The target is dihydrofolate synthase from the FCB group, possibly a single domain of it.

Target sequence: MTYQDVLDWMFSQLPMYQRQGKTAFKKDLTNTLKLAEHLNSPEKNFKSVHVAGTNGKGSTSHMIASILQEAGYNVGLYTSPHLKDFRERIKINGKAVSKQFVIGFINRNMPFFEKNKLSFFEMTVGMAFDYFSKQKVDIAVVEVGMGGRLDSTNILTPEVSVITNIGLDHTQFLGDTLALIAGEKAGIIKLKYLWL

Starting minibinder sequence: SLEEMQRRVTRELFKEMGVSDELWEAVFEDSIPIFKRALKKFGIPDDYDEEDKKVLTEHFTVLMLVFLSLALDGGGDPDYFKRRRQ

Predicted complex (target, then binder):
């Protein structure tokens, strides 16, 4: 399959995801967890920062990734949607995933995807995590997609979770600063407020 | 100043999280020069209004929280980042 054939096939799974999304929300992350297990749990091989919110997610994600690169880390970045090219969604140190990796990932796992009826979004998250694991990234900045609480990126156990905040127009929030901090391996950091 | 806001906000946050002032200071001292280099690289001038300072402090706080989490994985050693960089 060519790169475009692979993309066309992946996009053809959107109608299934939309239909399954209405029904599958009762089962949460079942397909995402199956794919993670199938890929040998790639999300466990890198550290992460998880970015959620309604406004400013993309700019926050890019800024955090850039700062971590300046700190000397090998940094993955997962964002959505893309503007011109699917590969914009998956980057390491600002460089997009190769077409060859995308082709190889889809071809290698096609029987699994068809058998289990995985959606475009579920496959894309699995691809990103597999790529970050295989490229041995130190830390990935991972933007929450359209699934909210049920988003496929929620299988992560991040070092930090960020909810983007406009802050400037929310004086009630500023009076009670909000900071959202994910629970960590050390068990000291709890989900709280992340903001200003 | 921006650095004054960064110091105040992150110190209070770390205190609420139960992190010692010693560990907070180690993480802060490692984070500041990295953040300043990132701002310079992006061409962001030193002339911040109050709204800019809040946004920049948010990103700085995330950097410090990442470094704190990594330091805690390393046993909470204030010298963790010096060893990693060598």
């Amino acid at each position: 399959m060519t790169y475009q054939d692979v993309l066309d096939w992946m996009f053809s799974q959107l109608p299934m995801y939309q239909r399954q999304g209405k029904t599958a929300f009762k089962k949460d992350l079942t397909n995402t967890l199956k794919l993670a297990e199938h890929l040998n749990s790639p999300e466990k091989n890198f550290k992460s920062v998880h970015v959620a919110g309604t406004n400013g997610k993309g700019s926050t994600s890019h800024m955090i990734a850039s700062i971590l690169q300046e700190a000397g880390y090998n940094v993955g970045l997962y964002t959505s949607p893309h503007l011109k090219d699917f590969r914009e969604r998956i980057k390491i140190n600002g460089k997009a995933v190769s077409k060859q990796f995308v082709i190889g990932f889809i071809n290698r796992n096609m029987p699994f995807f068809e058998k289990n009826k995985l959606s475009f979004f579920e496959m894309t998250v699995g691809m990103a995590f597999d790529y970050f694991s295989k490229q041995k990234v130190d830390i990935a900045v991972v933007e929450v997609g359209m699934g909210g609480r049920l988003d496929s990126t929620n299988i992560l156990t991040p070092e930090v979770s960020v909810i983007t905040n406009i802050g400037l127009d929310h004086t009630q929030f500023l009076g009670d600063t909000l900071a959202l901090i994910a629970g960590e391996k050390a068990g000291i950091i709890k989900l709280k407020y992340l903001w200003l | 100043s921006l650095e004054e806001m960064q110091r105040r906000v992150t110190r209070e946050l770390f205190k609420e999280m139960g992190v010692s002032d010693e560990l907070w200071e180690a993480v802060f001292e490692d984070s500041i020069p990295i953040f300043k280099r990132a701002l310079k690289k992006f061409g962001i001038p030193d002339d911040y209004d109050e709204e800019d300072k809040k946004v920049l402090t948010e990103h700085f706080t995330v950097l410090m929280l990442v470094f704190l989490s990594l330091a805690l994985d390393g046993g909470g050693d204030p010298d963790y980042f010096k060893r990693r960089r060598q």

All structures and effects on binding described here are computed predictions, not experimental measurements.

## Round 1: E58H and V66Y

E58H and V66Y are evaluated together for their effect on binding, and the prediction is strongly unfavorable. In helix 3 of the starting binder, E58 only grazes target W195 and L196, while V66 rests against target V160. The variant cannot be placed reliably on the target. Tyrosine may be too large for the space valine occupies, but the two substitutions cannot be judged separately. The starting design remains the current lead.

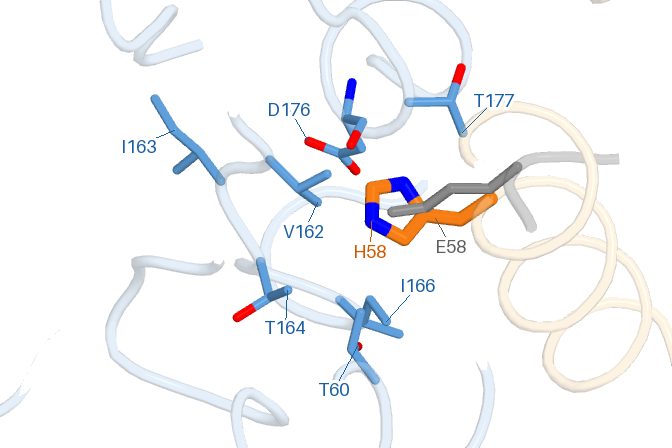
E58H, with the old side chain in gray, the new one in orange, and target residues including T60, V162 and T177 in blue. In every panel, a dashed line is a polar contact in that particular model; the discussion ignores those that don't recur across predictions.

## Round 2: F35I

The F35I variant is compared with the current lead, and its predicted binding is worse. Both side chains reach from helix 2 to target I67, but the binder shifts and its L65 loses contact with target V160. The smaller, branched isoleucine may seat the helix differently from the flat ring. F35 stays.

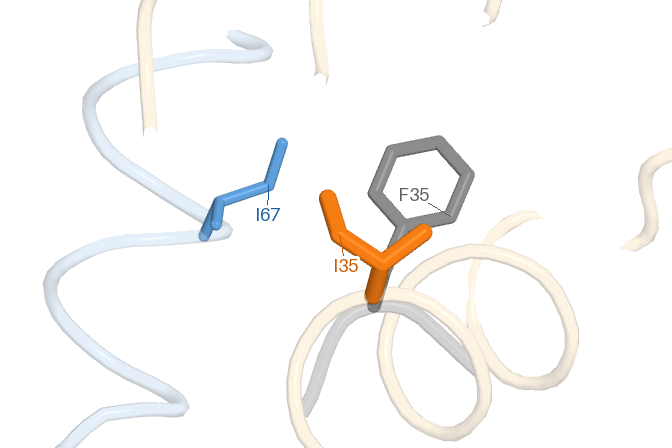
F35I beside target I67.

## Round 3: T57M

If we introduce T57M, we can expect binding to hold about steady. Threonine in helix 3 touches target L196, whereas methionine finds no lasting partner, and binder F67 also loses contact with target Y73. These losses appear to cost little, but the substitution is not kept.

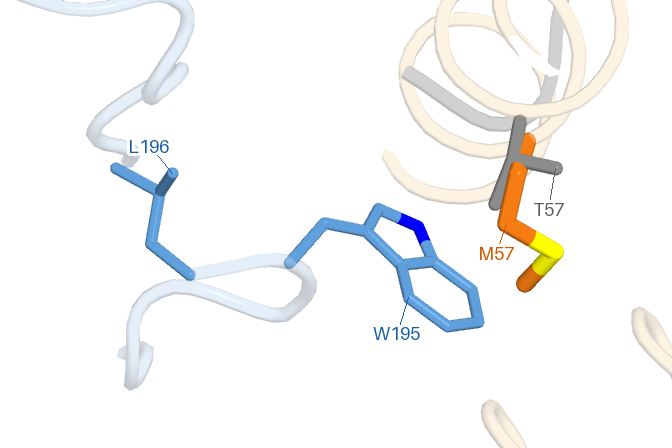
T57M with target W195 and L196.

## Round 4: F42M

F42M is evaluated for its effect on binding, and the prediction is strongly favorable. Methionine in helix 2 meets the same target residues as phenylalanine, M63 and S66. The gains appear elsewhere, as binder M5, V9 and T57 all come into contact with target W195. A flexible hydrophobic chain in place of a rigid ring may let helices 1 and 3 settle against that tryptophan. The F42M variant becomes the current lead.

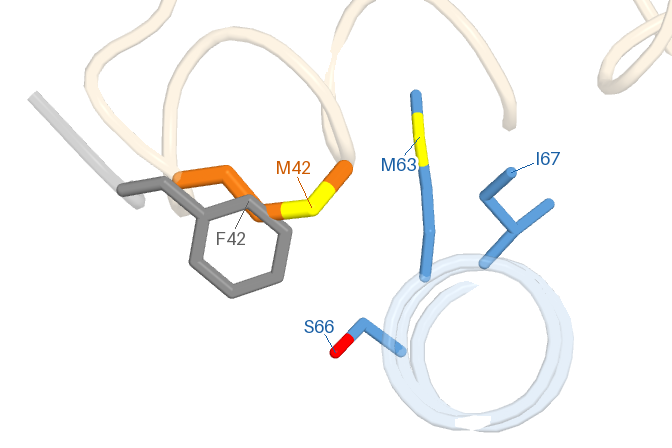
F42M with target M63, S66 and I67.

## Round 5: R37K and E58M

The variant carrying R37K and E58M is compared with the current lead, and its predicted binding is roughly equivalent. In helix 2, lysine preserves arginine's salt bridge to target E70. In helix 3, E58 of the current lead contacts target T177, L178, L194 and W195 and hydrogen bonds to the L178 backbone, while methionine touches just T60 and L194.

Binder M5, V9 and K54 part from target W195, but new contacts, including a hydrogen bond from binder E51 to target T177, may compensate. Neither substitution is carried forward.

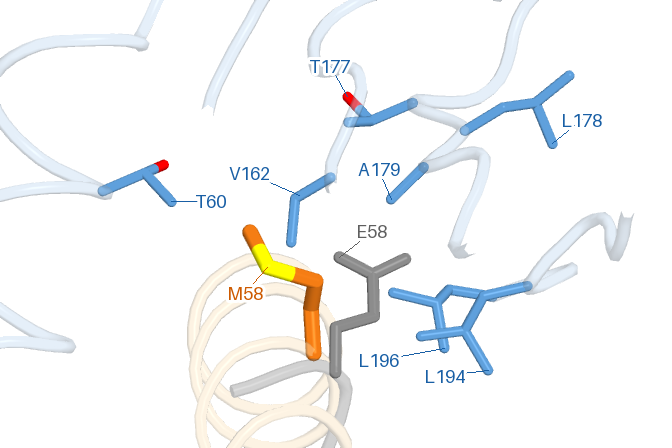
E58M among target residues including T60, T177, L178 and L194.

## Round 6: L63M

If we introduce L63M into binder helix 3, we can expect looser binding. Either side chain lies against target I67, but with methionine the binder moves. Its V66 and L70 gain contacts with target V49 and E159, respectively, while its M5, V9 and K54 lose target W195. Leucine's more compact shape may hold the helix in a better position, and it is retained.

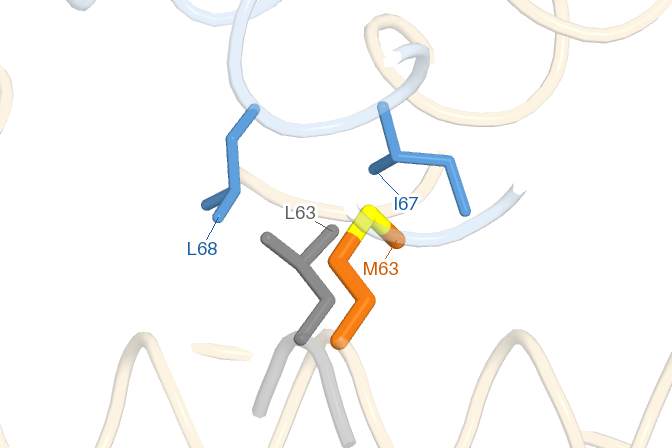
Binder L63M beside target I67 and L68.

## Round 7: K54L

K54L is assessed next, and the predicted effect on binding is strongly unfavorable. Lysine in helix 3 lies against target W195, an aromatic partner suited to its long chain. Leucine makes no stable contact, and the binder shifts: its V9 and T57 leave W195, and its M17 leaves target I188. The penalty may come from this wider rearrangement more than from the missing lysine contact. The current lead is unchanged.

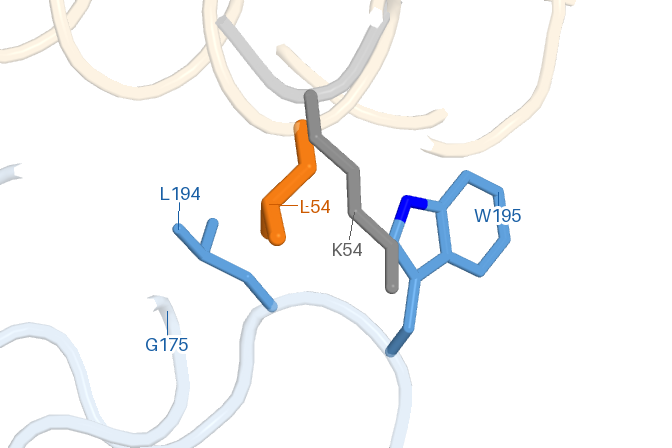
K54L with target G175, L194 and W195.

## Round 8: E51R and L65P

The variant with E51R and L65P is set against the current lead, and its computed binding is far worse. Both positions are in helix 3. E51 brushes target G175 and D176, while arginine has no regular partner. L65 sits against target V160, which proline scarcely reaches.

The binder shifts, gaining contacts with target L68 and K47 but losing others with W195 and I188. Proline lacks the backbone hydrogen that helps hold a helix together, making it the likelier cause, although it is not tested alone. Both substitutions are dropped.

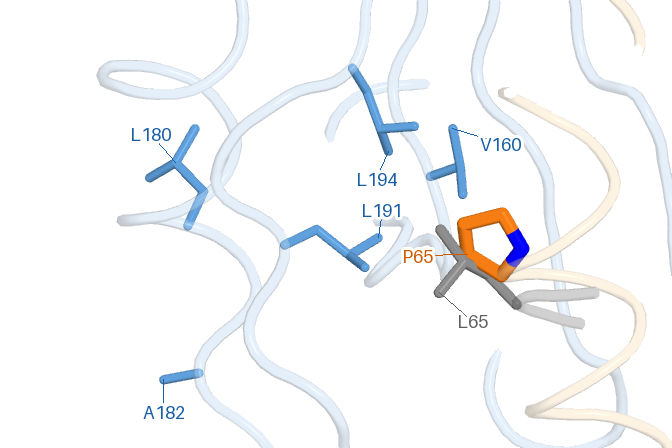
L65P among target residues including V160, L180 and L194.

## Round 9: A38N and H59Y

If we introduce A38N and H59Y, the prediction is looser binding. In helix 2, asparagine keeps alanine's contacts with target I67 and E70 and adds a hydrogen bond to S66. In helix 3, tyrosine keeps histidine's contact with target M63 and extends to T60 and L174.

However, binder K41, M42 and V66 lose their packing against target E70, S66 and I139, respectively. One or both larger side chains may gain contacts at their neighbors' expense. Neither is kept.

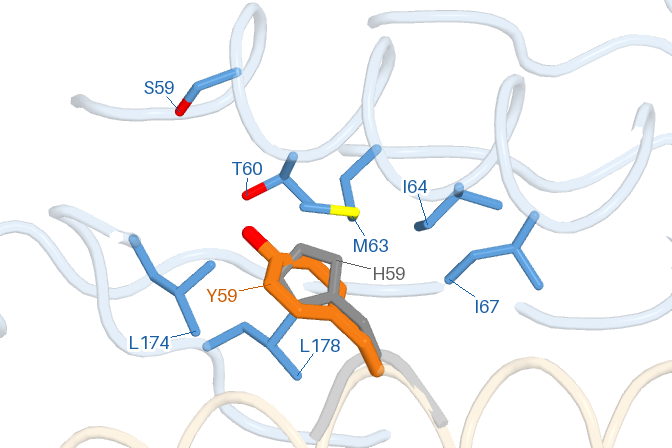
H59Y among target residues including T60, M63 and L174.

## Round 10: V55R and L70K

V55R and L70K are evaluated together, and their predicted effect on binding is neutral. In helix 3, V55 has no consistent partner, whereas arginine forms a salt bridge with target D176. Lysine at binder position 70 touches target K47 and Y73, as leucine does. Placing its positive charge near K47, or losing the contact between binder V66 and target V160, may offset the new bridge. The current lead stands.

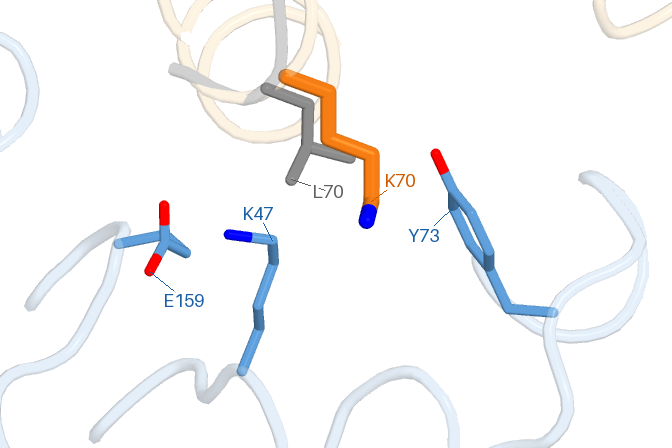
L70K with target K47, Y73 and E159.

## Round 11: E58Q

The E58Q variant is compared with the current lead, and its modelled binding is about the same. Glutamine retains the contacts from helix 3 to target T177 and L178, including the backbone hydrogen bond, and exchanges L194 and W195 for L196. Binder V9 likewise moves from W195 to L196. The negative charge therefore seems dispensable here, but with no clear gain, E58 stays.

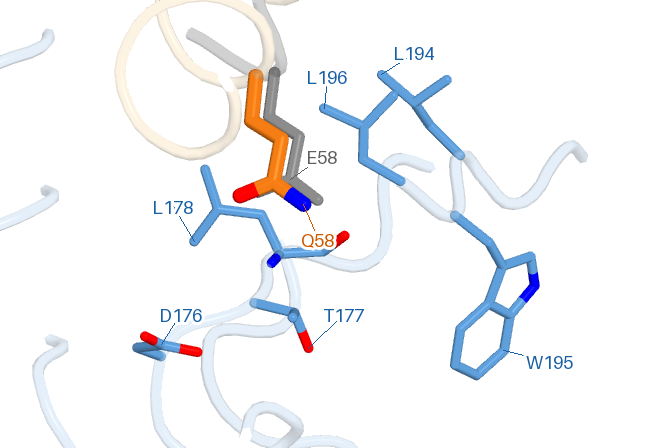
E58Q among target residues including T177, L178, W195 and L196.

## Round 12: I34H

If we introduce I34H, we can expect much looser binding. Histidine in helix 2 touches target E70 and A71, just as isoleucine does. Elsewhere, binder A38 loses target E70 and binder V9 and E58 lose target W195, while contacts form with target T60 and L68. A polar ring may fit this spot less well than an aliphatic chain, though the local contacts do not explain so large a penalty. I34 is retained.

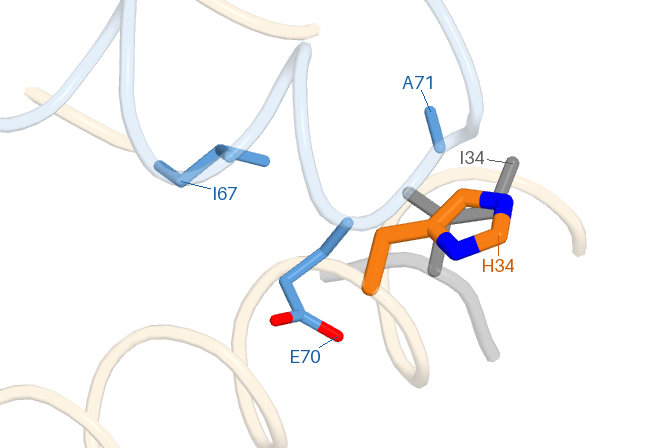
I34H with target I67, E70 and A71.

## Round 13: F67Q and L70F

F67Q and L70F are evaluated for their joint effect on binding, and the prediction is favorable. They lie about a turn apart in helix 3. Glutamine gives up the contact of F67 with target A71, but stays against target Y73 and adds a hydrogen bond to it. The new phenylalanine keeps leucine's contacts with target K47 and Y73 and also reaches D138 and I139.

In addition, binder V62 meets target V49, and binder D73 no longer sits near the like charge of target E159. The hydrogen bond, broader packing and reduced repulsion could all contribute, so the credit belongs to the pair. Both substitutions join F42M in the current lead.

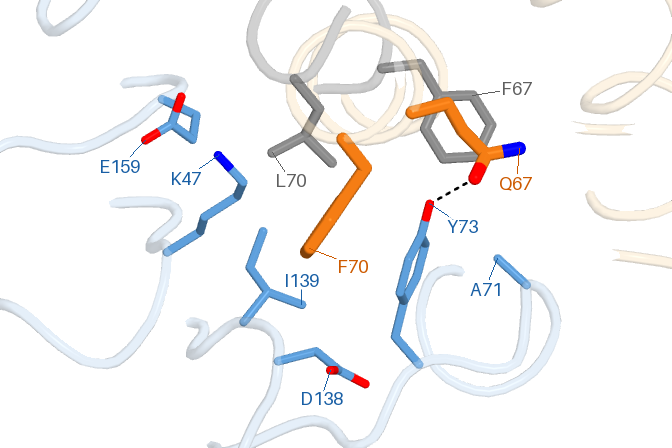
F67Q and L70F among target residues including K47, Y73, D138 and I139.

## Round 14: R85E

The R85E variant is weighed against the current lead, and its predicted binding is comparable. Arginine in helix 4 hydrogen bonds to the backbone of target A71, whereas glutamate makes no lasting contact. The binder shifts and its R84 gains a hydrogen bond to target Y73, which may make up for the loss. R85E is not adopted.

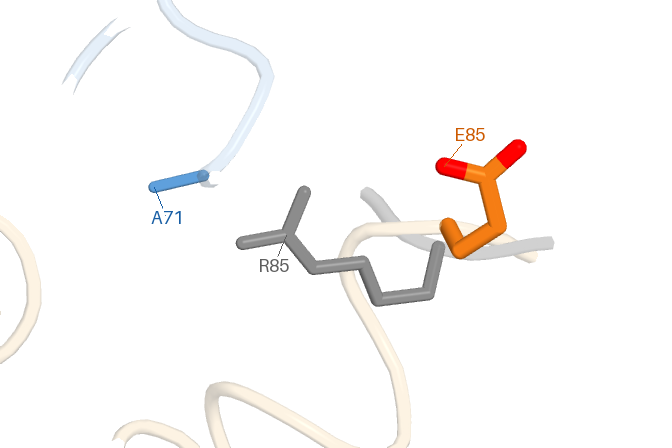
R85E beside target A71.

## Round 15: E51Y and R84F

If we introduce E51Y and R84F, we can expect little change in binding. In helix 3, E51 touches target T171, while tyrosine contacts H170 and T177 and hydrogen bonds to D176 and the T177 backbone. In helix 4, phenylalanine takes arginine's place against target Y73. Binder V55 and H59 lose target T171 and L178, respectively, perhaps cancelling the gains. Neither substitution is carried forward.

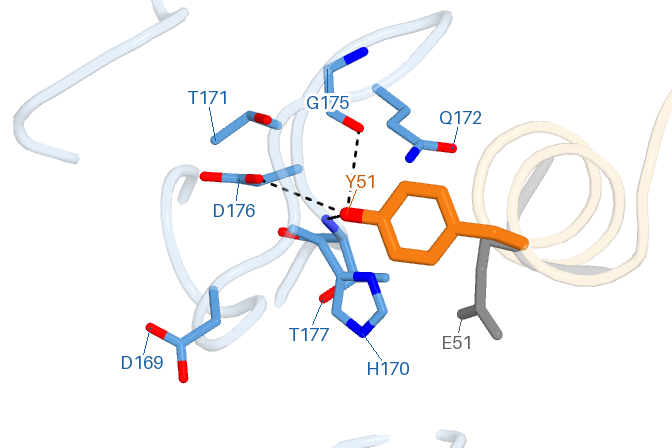
E51Y among target residues including H170, T171, D176 and T177.

## Round 16: K54A

K54A is evaluated for its effect on binding, and the prediction is neutral. Alanine gives up lysine's contact from helix 3 to target W195. The binder also shifts, separating its E51 and V55 from target T171, and V55 from target T177.

Leucine loses the same W195 contact in round 7 at a large predicted cost, so that loss alone is an unlikely explanation. Leucine's branched bulk may be the difficulty, although the two substitutions are made in different leads. K54 stays.

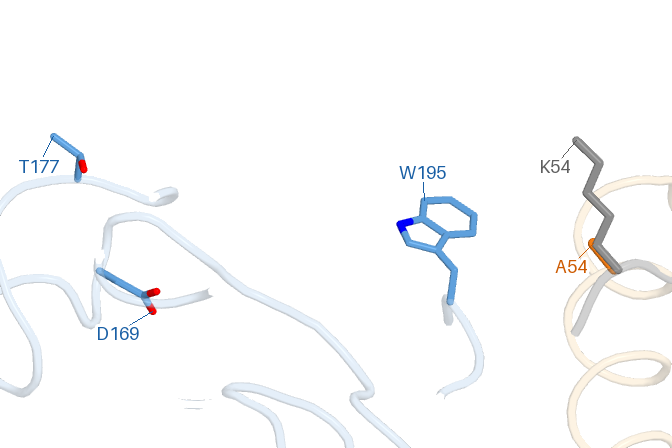
K54A with target D169, T177 and W195.

## The resulting design

The best design overall carries F42M, F67Q and L70F. Its predicted binding is far better than that of the starting design, and its interface is modelled with confidence.

Final sequence: SLEEMQRRVTRELFKEMGVSDELWEAVFEDSIPIFKRALKKMGIPDDYDEEDKKVLTEHFTVLMLVQLSFALDGGGDPDYFKRRRQ

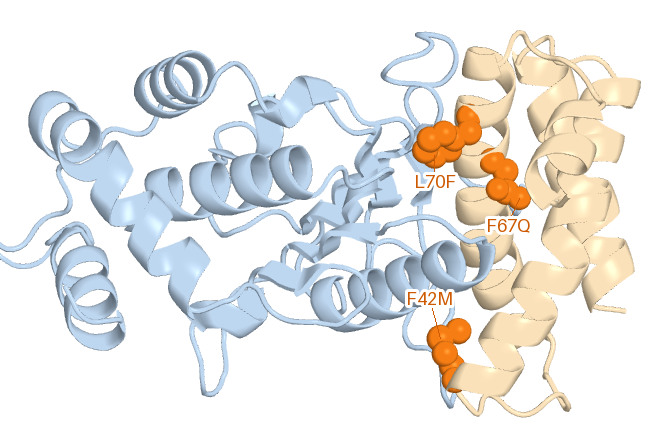
The whole final complex, with the target in pale blue, the binder in pale orange, and the side chains changed by F42M, F67Q and L70F as orange spheres.

## What this target wants from a binder

The predictions favor a closely fitted hydrophobic face against the target helix containing M63, I67 and A71. On the binder, this means flexible methionine at 42, isoleucine at 34, phenylalanine at 35 and leucine at 63. Shape appears to matter, since even the hydrophobic replacements F35I and L63M fare worse. Alongside this face, positive side chains at binder positions 37 and 41 pair with target E70.

Around target Y73, the predictions favor hydrogen-bonding glutamine at binder position 67 together with aromatic phenylalanine at 70, while binder D73 pairs with target K47. The aliphatic binder residues V62, L65 and V66 cover the target's strands, and binder M5, V9 and T57 gather around target W195. Binder positions 51, 55, 57, 58, 84 and 85 each tolerate at least one replacement, with no clear predicted benefit.

The predictions argue most clearly against histidine at 34 and leucine at 54. They also disfavor E58H with V66Y, E51R with L65P and, less severely, A38N with H59Y, which suggests avoiding proline within helix 3 and taking care with added bulk in the packed center. Overall, they favor side chains that preserve the fit of the whole binder over those that merely add local contacts.